Substitutions in a helical minibinder against demethylrebeccamycin-D-glucose O-methyltransferase

The target is demethylrebeccamycin-D-glucose O-methyltransferase, an enzyme that methylates a sugar hydroxyl group. The sequence used here, which may represent only one domain, is: MFNQNQEQNKINESKLYEFAERVMGDLAATLSSVMVNVGDRLGLYEALANADKPLDSYELSRITGTSERCIREWLANQAAGGYIVYDKETKRYSFPDEHAMVLANINSPIYLLGGFQAASSYFKDVEKISEAFKTGKGLSWGDHSHDLFEGTERFFGPNYRANIITSWIPSLDDGKVEENLKKGVVVADVGCGHGLSTIIMAKAYPNSKFVGFDNHGPSINRARKLAQEEGLREDRITFEIQSAKNYPLLIPDTKYDLITIYDALHDMDDPVGAAHHALKSLKEDGTIMLVEPFSNDNLEDNLTPLGRIMFAASASACVLSSMACNGPALGAQAGQSKIAEIMKKAGFKRFRLTTQTQVNMVYEAKPSQT

The starting design is a 65-residue minibinder with two helices: SEIEEQLEQTFEEMMSVHEQIQENAERLLATDDKAERKRLRKEIFRLNREFAALFHRWLELAARA

The predicted pose of the binder on its target:
């Protein structure tokens, strides 16, 4: 007779304290993230980064046109969290250049403020997300707040600016894609969002023509405005509202040399169908480039600090977006093997991981051949 | 502390690798020589892998701090 279940079930105090300490740290970070978002919206980090000396609360509030009393409390929170450095002798706050690389410099490879903005959208949508979890009916990407769109762009944007032209495009087809882009070819950017990736490519390859496709009307309107602000001519770059399964050829009877999908395939309702349409739209010697969030194939290998962030984003948006249209719900952590499976089912004959960064993986697929 | 020292060392390595990536990217954009471009692409690929590994290690250390 077992009486082990009747014996002492004593709480391990070391295990309890260790876990409680971790959760307390997470709670402090969660509450402080509200202040990080306030600082972002009001330009407080930029003001501190641009200052040529440490500031007190009166100086910062004057520079930013804000309430000194609110700024004083904000500074105390930031100093307690170590984001900003308080000097008790002068009662002034300084913002180290190293901290500005994370919180103010949008071209830094470790800029993270966009992630905080995206997280604020998830908090706004907790009730919708909870309902989607109960019903299994999903939550459309377009039903999230604007902060999700902008925040996601700001989170991945530094990586795109640093790598698209100098690494990702050159990695394709032993450099042939880059050579063709310099000579002049036709490119479709599918799931282009606000058009950041499309604009980067169009600026770098003036002899080529680009079209961005997205099914979200407001995103296309913003992409058109941004391209105009960048001085790009309409005969070189256009944006159209289209599904990934139905977009037209830009030039009649001229298939695309390159099709790109940046961080969008995993959100789609029919990734196999989208890939198949891309296959039919590509020249026989054409290339599709897929950029996806960094992920290993197996869950146990993604139980990491990066995985913690990405699974939260994936559960809140990516999985639910696909489910809203009865999609396969790949999620942001699908991994190379699942992407390869999709491309094979779509009819692509060649597939490989070409390169990666700290937050992205880059795949090449080709329609050729035996 | 030991973790704080490891964090600082890892961050310094990250920024050194990042600087090398920037230098090689500037050279790549400035040259039309095919052999030099191929060499620079390979070096940038290597440095990007190194930066990614350092970044992930840095995140793991930060989670322990």
């Amino acid at each position: 007779m077992f009486n082990q279940n009747q014996e002492q079930n004593k709480i391990n105090e070391s295990k309890l304290y260790e876990f409680a300490e971790r959760v307390m740290g997470d709670l402090a970070a969660t509450l402080s993230s509200v202040m990080v978002n306030v600082g972002d919206r009001l330009g407080l980090y930029e003001a501190l980064a641009n200052a040529d000396k440490p500031l007190d609360s009166y100086e910062l509030s004057r520079i930013t046109g804000t309430s000194e009393r609110c700024i004083r409390e904000w500074l105390a929170n930031q100093a307690a969290g170590g984001y900003i450095v308080y000097d008790k002798e002068t009662k002034r706050y300084s913002f180290p250049d190293e901290h500005a690389m994370v919180l103010a410099n949008i071209n830094s490879p470790i800029y993270l403020l966009g992630g905080f903005q995206a997280a604020s959208s998830y908090f706004k949508d907790v009730e919708k997300i909870s309902e989607a979890f109960k019903t299994g009916k999903g939550l459309s990407w377009g039903d999230h707040s604007h902060d999700l769109f902008e925040g996601t762009e700001r989170f991945f944007g530094p990586n795109y600016r640093a790598n698209i032209i100098t690494s990702w495009i050159p990695s394709l087809d032993d450099g042939k894609v880059e050579e063709n882009l310099k000579k002049g070819v036709v490119v479709a950017d599918v799931g282009c969002g606000h058009g950041l990736s499309t604009i980067i490519m169009a600026k770098a390859y003036p002899n080529s023509k680009f079209v961005g496709f997205d099914n979200h009307g407001p995103s296309i309107n913003r992409a058109r405005k941004l391209a105009q602000e960048e001085g790009l001519r309409e005969d070189r770059i256009t944006f159209e509202i289209q599904s990934a399964k139905n977009y037209p050829l830009l030039i009649p009877d001229t298939k695309y040399d390159l099709i790109t999908i940046y961080d969008a395939l995993h959100d789609m309702d029919d990734p196999v169908g989208a890939a198949h349409h891309a296959l039919k739209s590509l020249k026989e010697d054409g290339t599709i480039m897929l950029v996806e969030p960094f992920s290993n194939d197996n869950l146990e290998d993604n139980l990491t600090p990066l995985g913690r962030i990405m699974f939260a984003a994936s559960a809140s948006a990516c999985v639910l977006s696909s489910m809203a249209c009865n999609g396969p719900a790949l999620g942001a952590q699908a991994g190379q093997s699942k992407i390869a499976e999709i491309m094979k089912k779509a009819g692509f004959k060649r597939f490989r991981l070409t390169t990666q960064t700290q937050v992205n993986m880059v795949y090449e697929a080709k329609p050729s051949q035996t | 502390s030991e973790i704080e020292e490891q964090l600082e060392q890892t961050f310094e390595e990250m920024m050194s690798v990042h600087e090398q990536i920037q230098e090689n990217a500037e050279r790549l954009l400035a040259t039309d020589d095919k052999a030099e471009r191929k060499r620079l692409r390979k070096e940038i690929f290597r440095l990007n892998r190194e930066f990614a590994a350092l970044f992930h290690r840095w995140l793991e250390l930060a989670a322990r701090a």

The site combines helical surface with neighboring loops. The binder's first helix lies against target Met101, Pro109, Ile110 and Thr166. Its second helix runs from the charged target residues Glu178, Glu179 and Lys182, past Ser167 and Pro170, to a loop region that includes Gln358, Phe294, Pro305 and Leu306. All structures and binding outcomes described here come from prediction, and none has been measured. Each round compares one substitution with the parent sequence, meaning the best design at that point.

Round 1 introduces F45T in the second helix, where binder Phe45 rests against target Ser167 and Ser171. The predicted effect of F45T on binding is strongly favorable, and the variant becomes the parent sequence. Thr45 packs against target Thr355, while binder Arg41 exchanges its salt bridge with Glu178 for one with Asp174. A large aromatic ring may be a poor match for the small, polar serines, and the shorter threonine may let the helix settle more comfortably. The contribution of the new packing cannot be separated from that of the rearranged salt bridge.

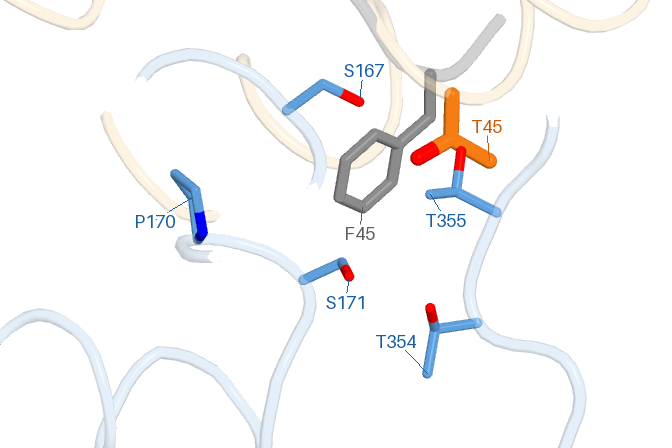
Close-up of F45T, with the old side chain in gray, the new one in orange and target residues, including Ser167, Ser171 and Thr355, in blue. Here and below, any dashes link polar atoms that lie close in one sampled model; only those that persist from model to model count as bonds in the text.

Round 2 tests F55N. Binder Phe55 lies against target Ile110 and Gln358. The F55N substitution is predicted to reduce affinity for the target sharply, and the parent sequence is retained. The variant cannot be placed on the target with confidence, so no contacts can be assigned to Asn55. A small, polar amide probably cannot replace the broad nonpolar surface that the ring offers to Ile110.

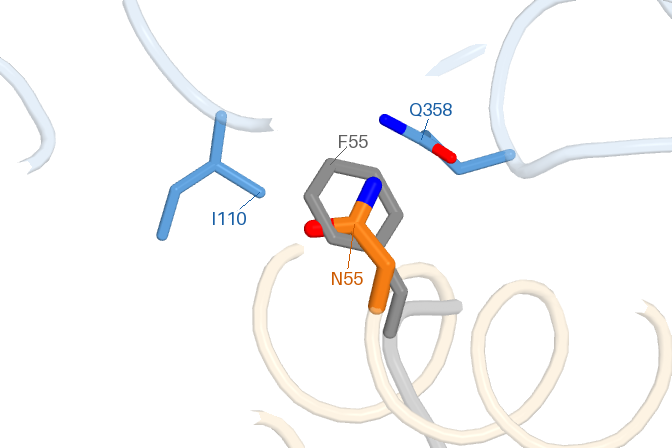
Close-up of F55N with target Ile110 and Gln358.

In round 3, L59R replaces a binder leucine that touches target Pro305 and Leu306. On this prediction, L59R would make binding much weaker, and Leu59 stays. The model finds no reliable binding arrangement for this variant either. The likely difficulty is that arginine brings a long, charged side chain to a hydrophobic patch, where it would shed water without a compensating partner.

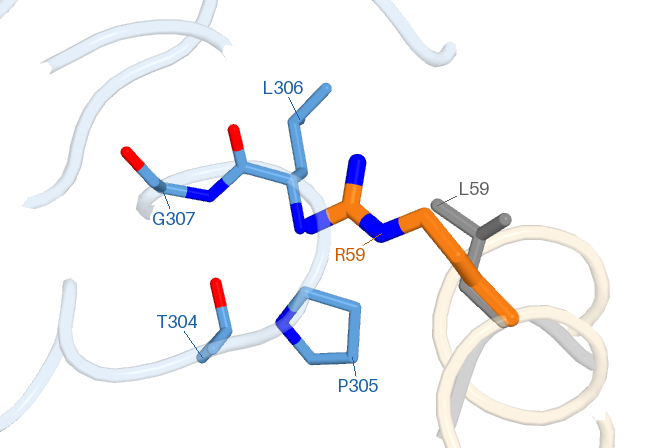
Close-up of L59R near target Pro305 and Leu306, with the variant superimposed on the pose of the parent sequence.

Round 4 examines F51Y, which adds a hydroxyl group to a binder ring that contacts target Pro109 and Gln358. The computed effect of F51Y on binding is essentially neutral, and it is not adopted. Tyr51 keeps the contact with Gln358 but not the one with Pro109. The position appears to accept another aromatic side chain, with no evident benefit from the hydroxyl.

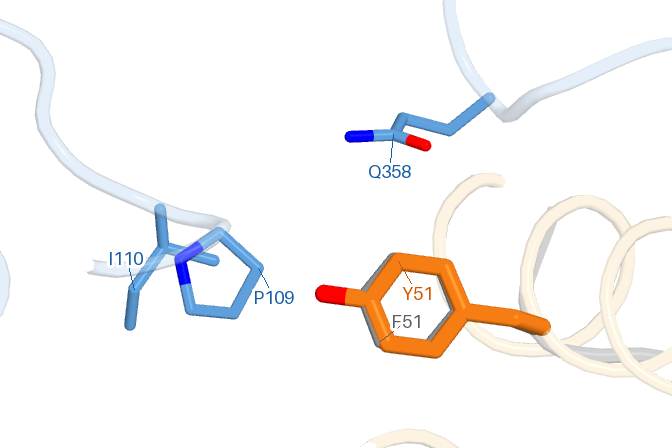
Close-up of F51Y with target Pro109, Ile110 and Gln358.

Round 5 makes F51L at the same binder position, again starting from the phenylalanine that meets Pro109 and Gln358. The F51L substitution greatly reduces predicted affinity for the target and is set aside. Leu51 still touches Gln358, but binder Ala52 loses its own contact with that residue, and the salt bridge between binder Arg41 and target Asp174 disappears. Leucine also misses Pro109, although this alone cannot account for the result, because tyrosine does the same without penalty. More plausibly, the size and flat shape of an aromatic ring help to seat the second helix.

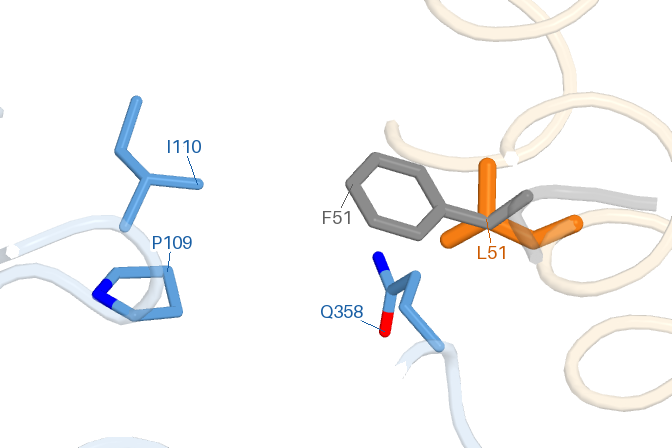
Close-up of F51L with target Pro109, Ile110 and Gln358.

Round 6 introduces K34P near the start of the second helix, where binder Lys34 now only grazes target Glu179. On this prediction, K34P would make binding little different, so the parent sequence is unchanged. Pro34 has no persistent contact with the target, which suggests that the lysine contributes little. Proline disrupts the middle of a helix but is often accommodated in its first turn, and this may explain why it is tolerated.

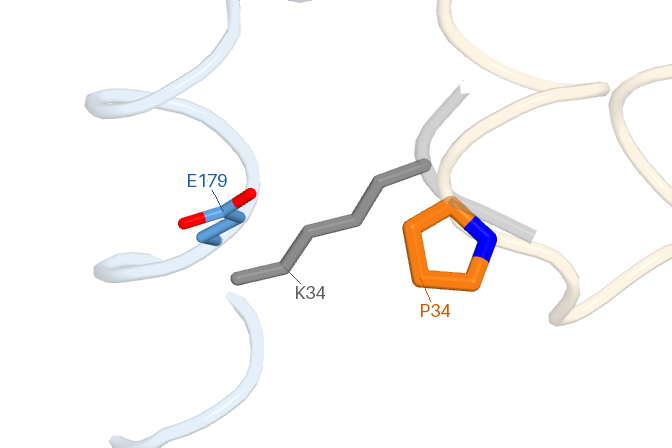
Close-up of K34P with target Glu179.

Round 7 tests H56D. Binder His56 packs against target Phe294 and Leu306 and forms a hydrogen bond with the backbone of Gln358. The modelled effect of H56D on binding is severely detrimental, and the histidine is kept. The variant yields no dependable model of the complex. Histidine combines a ring suited to nonpolar neighbors with nitrogens capable of hydrogen bonding. The shorter aspartate probably serves neither role well and would place a negative charge beside hydrophobic side chains.

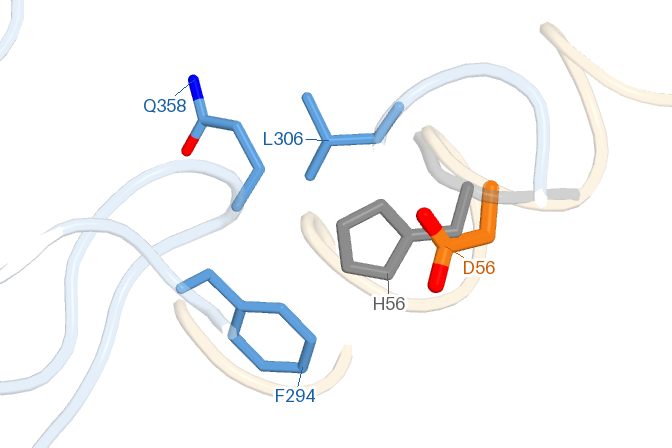
Close-up of H56D with target Phe294, Leu306 and Gln358.

In round 8, I44M alters a binder isoleucine that makes only marginal contact with target Thr166 and Ser167. The I44M substitution is predicted to enhance affinity for the target and joins F45T in the parent sequence. Met44 packs against Ser167. Its longer, unbranched side chain can presumably reach across a gap that isoleucine leaves partly open, and methionine is also generally well suited to helices.

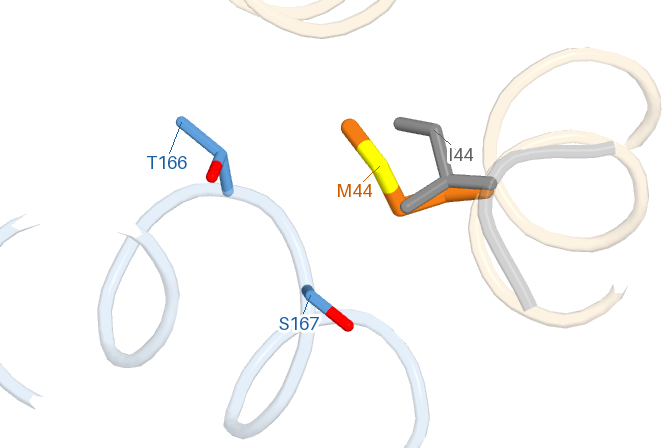
Close-up of I44M with target Thr166 and Ser167.

Round 9 examines K34R, with binder Lys34 still at the limit of contact with target Glu179. On this prediction, K34R would leave binding about as strong as before, and it is not carried forward. Arg34 likewise only brushes Glu179. Exchanging one flexible, positive side chain for another seems to matter little at this edge of the interface.

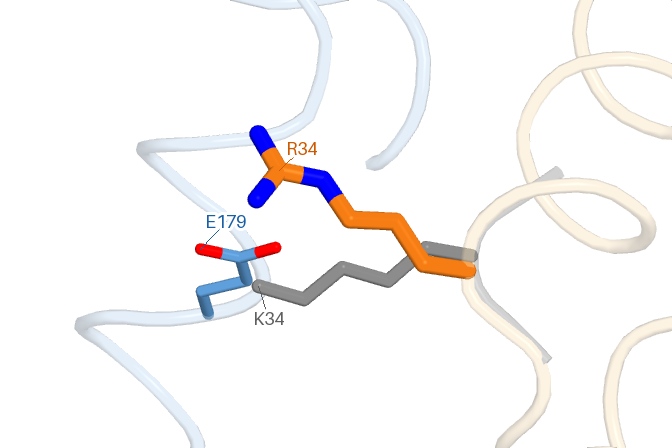
Close-up of K34R with target Glu179.

Round 10 introduces L28Y in the first helix, where binder Leu28 sits against target Thr166 and Pro170. The predicted effect of L28Y on binding is favorable, and the substitution is added to the parent sequence. Tyr28 gives up Thr166, keeps Pro170 and extends to Glu178, which it both packs against and hydrogen bonds to. Tyrosine plausibly suits this mixed surface because its ring can cover the proline while its hydroxyl reaches the acidic residue.

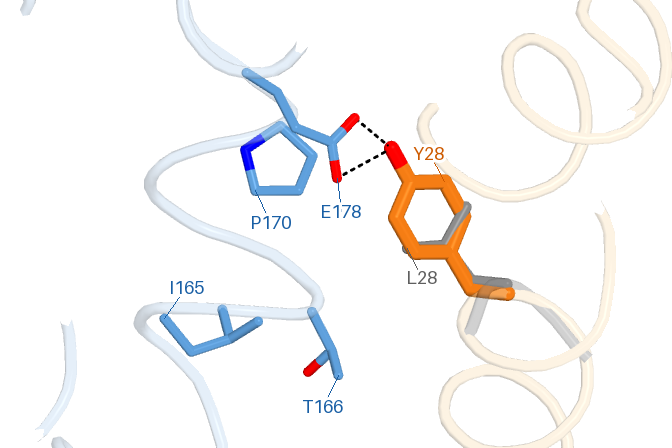
Close-up of L28Y with target Ile165, Thr166, Pro170 and Glu178.

Round 11 returns to K34R, now in the parent sequence containing Tyr28, where binder Lys34 again makes only a glancing contact with target Glu179. The K34R substitution is roughly neutral with respect to predicted affinity for the target, and the lysine remains. This time Arg34 forms a salt bridge with Glu179, and binder Met15 gains a contact with target Met101. These additions bring no clear benefit, perhaps in part because an ion pair at the rim must compete with water.

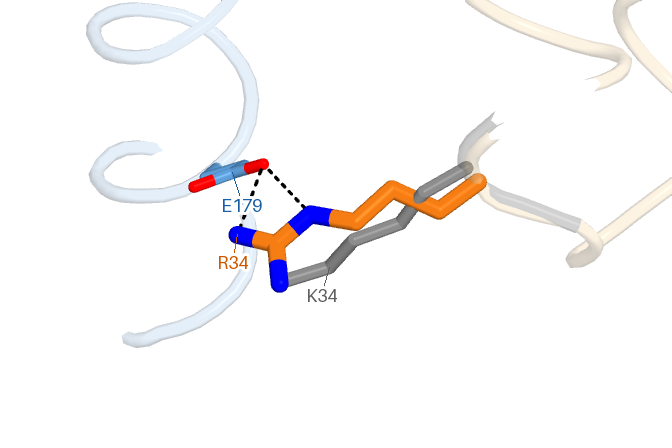
Close-up of K34R in the Tyr28 background, with target Glu179.

Round 12 tests F51M, replacing the binder ring that lies against target Pro109 and Gln358. On this prediction, F51M would make binding weaker, and Phe51 is retained. Met51 touches Gln358 but not Pro109, and binder Ala52 and His56 both lose their packing against Gln358. Together with the tyrosine and leucine variants, this suggests that hydrophobicity alone is insufficient here. An aromatic ring appears to help hold the neighboring binder residues against the target loop.

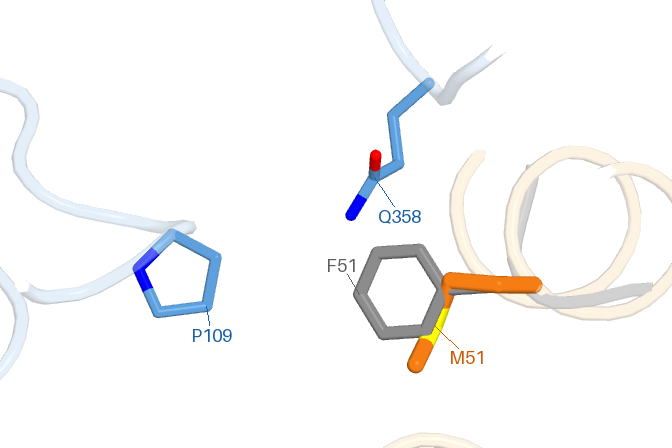
Close-up of F51M with target Pro109 and Gln358.

In round 13, W58L replaces a binder tryptophan that has no sustained contact with the target. The computed effect of W58L on binding is about neutral, and the parent sequence stands. Leu58 also stays clear of the target. Although position 58 adjoins Leu59, it lies outside the interface, which probably explains why a smaller hydrophobic side chain is accepted.

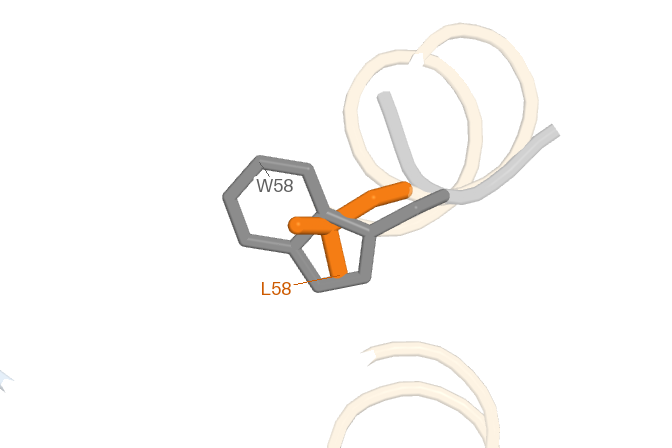
Close-up of W58L, with no target residue near enough to be drawn.

Round 14 examines R64E near the binder's C terminus, where Arg64 does not engage the target consistently. The R64E substitution is expected to be largely neutral with respect to affinity for the target, and it is not adopted. Glu64 finds no stable partner on the target either, so the charge reversal is probably too remote to matter.

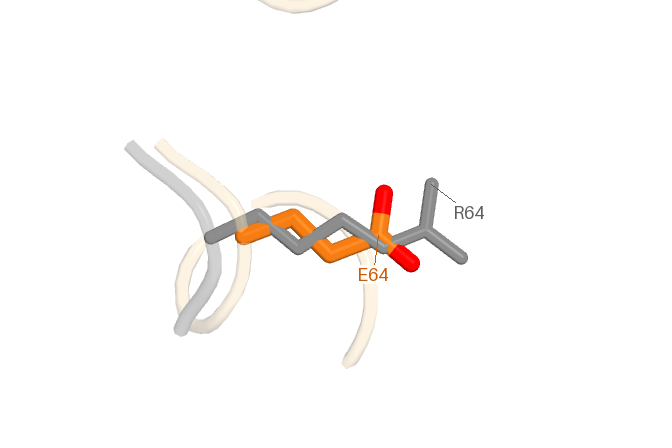
Close-up of R64E, with no target residue within drawing range.

The best design overall carries L28Y, I44M and F45T. It is predicted to bind much more strongly than the starting design, and its interface is modelled with confidence. Its sequence is: SEIEEQLEQTFEEMMSVHEQIQENAERYLATDDKAERKRLRKEMTRLNREFAALFHRWLELAARA

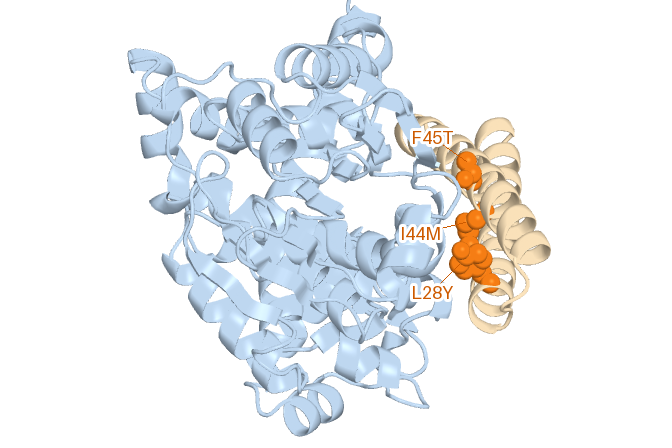
The whole final complex, with the target in pale blue, the binder in pale orange and the side chains changed by L28Y, I44M and F45T as orange spheres.

For this target, the predictions favor preserving a mostly nonpolar cluster on the binder's second helix. It consists of an aromatic ring at position 51 against target Gln358, Phe55 against Ile110 and Gln358, His56 between Phe294, Leu306 and the Gln358 backbone, and Leu59 on Pro305 and Leu306. They disfavor leucine or methionine at position 51, and the polar or charged replacements tried at positions 55, 56 and 59.

Further along the site, the predictions favor a small threonine over phenylalanine at binder position 45, a long, flexible methionine at position 44 to reach target Ser167, and a tyrosine at position 28 to span Pro170 and Glu178. Binder Phe11, His18, Ala25, Leu29, Arg37, Arg41 and Ala52 also contact the target in the final model, but their requirements are untested. Positions 34, 58 and 64 tolerate the changes tried, and even an added salt bridge at position 34 offers no clear predicted gain.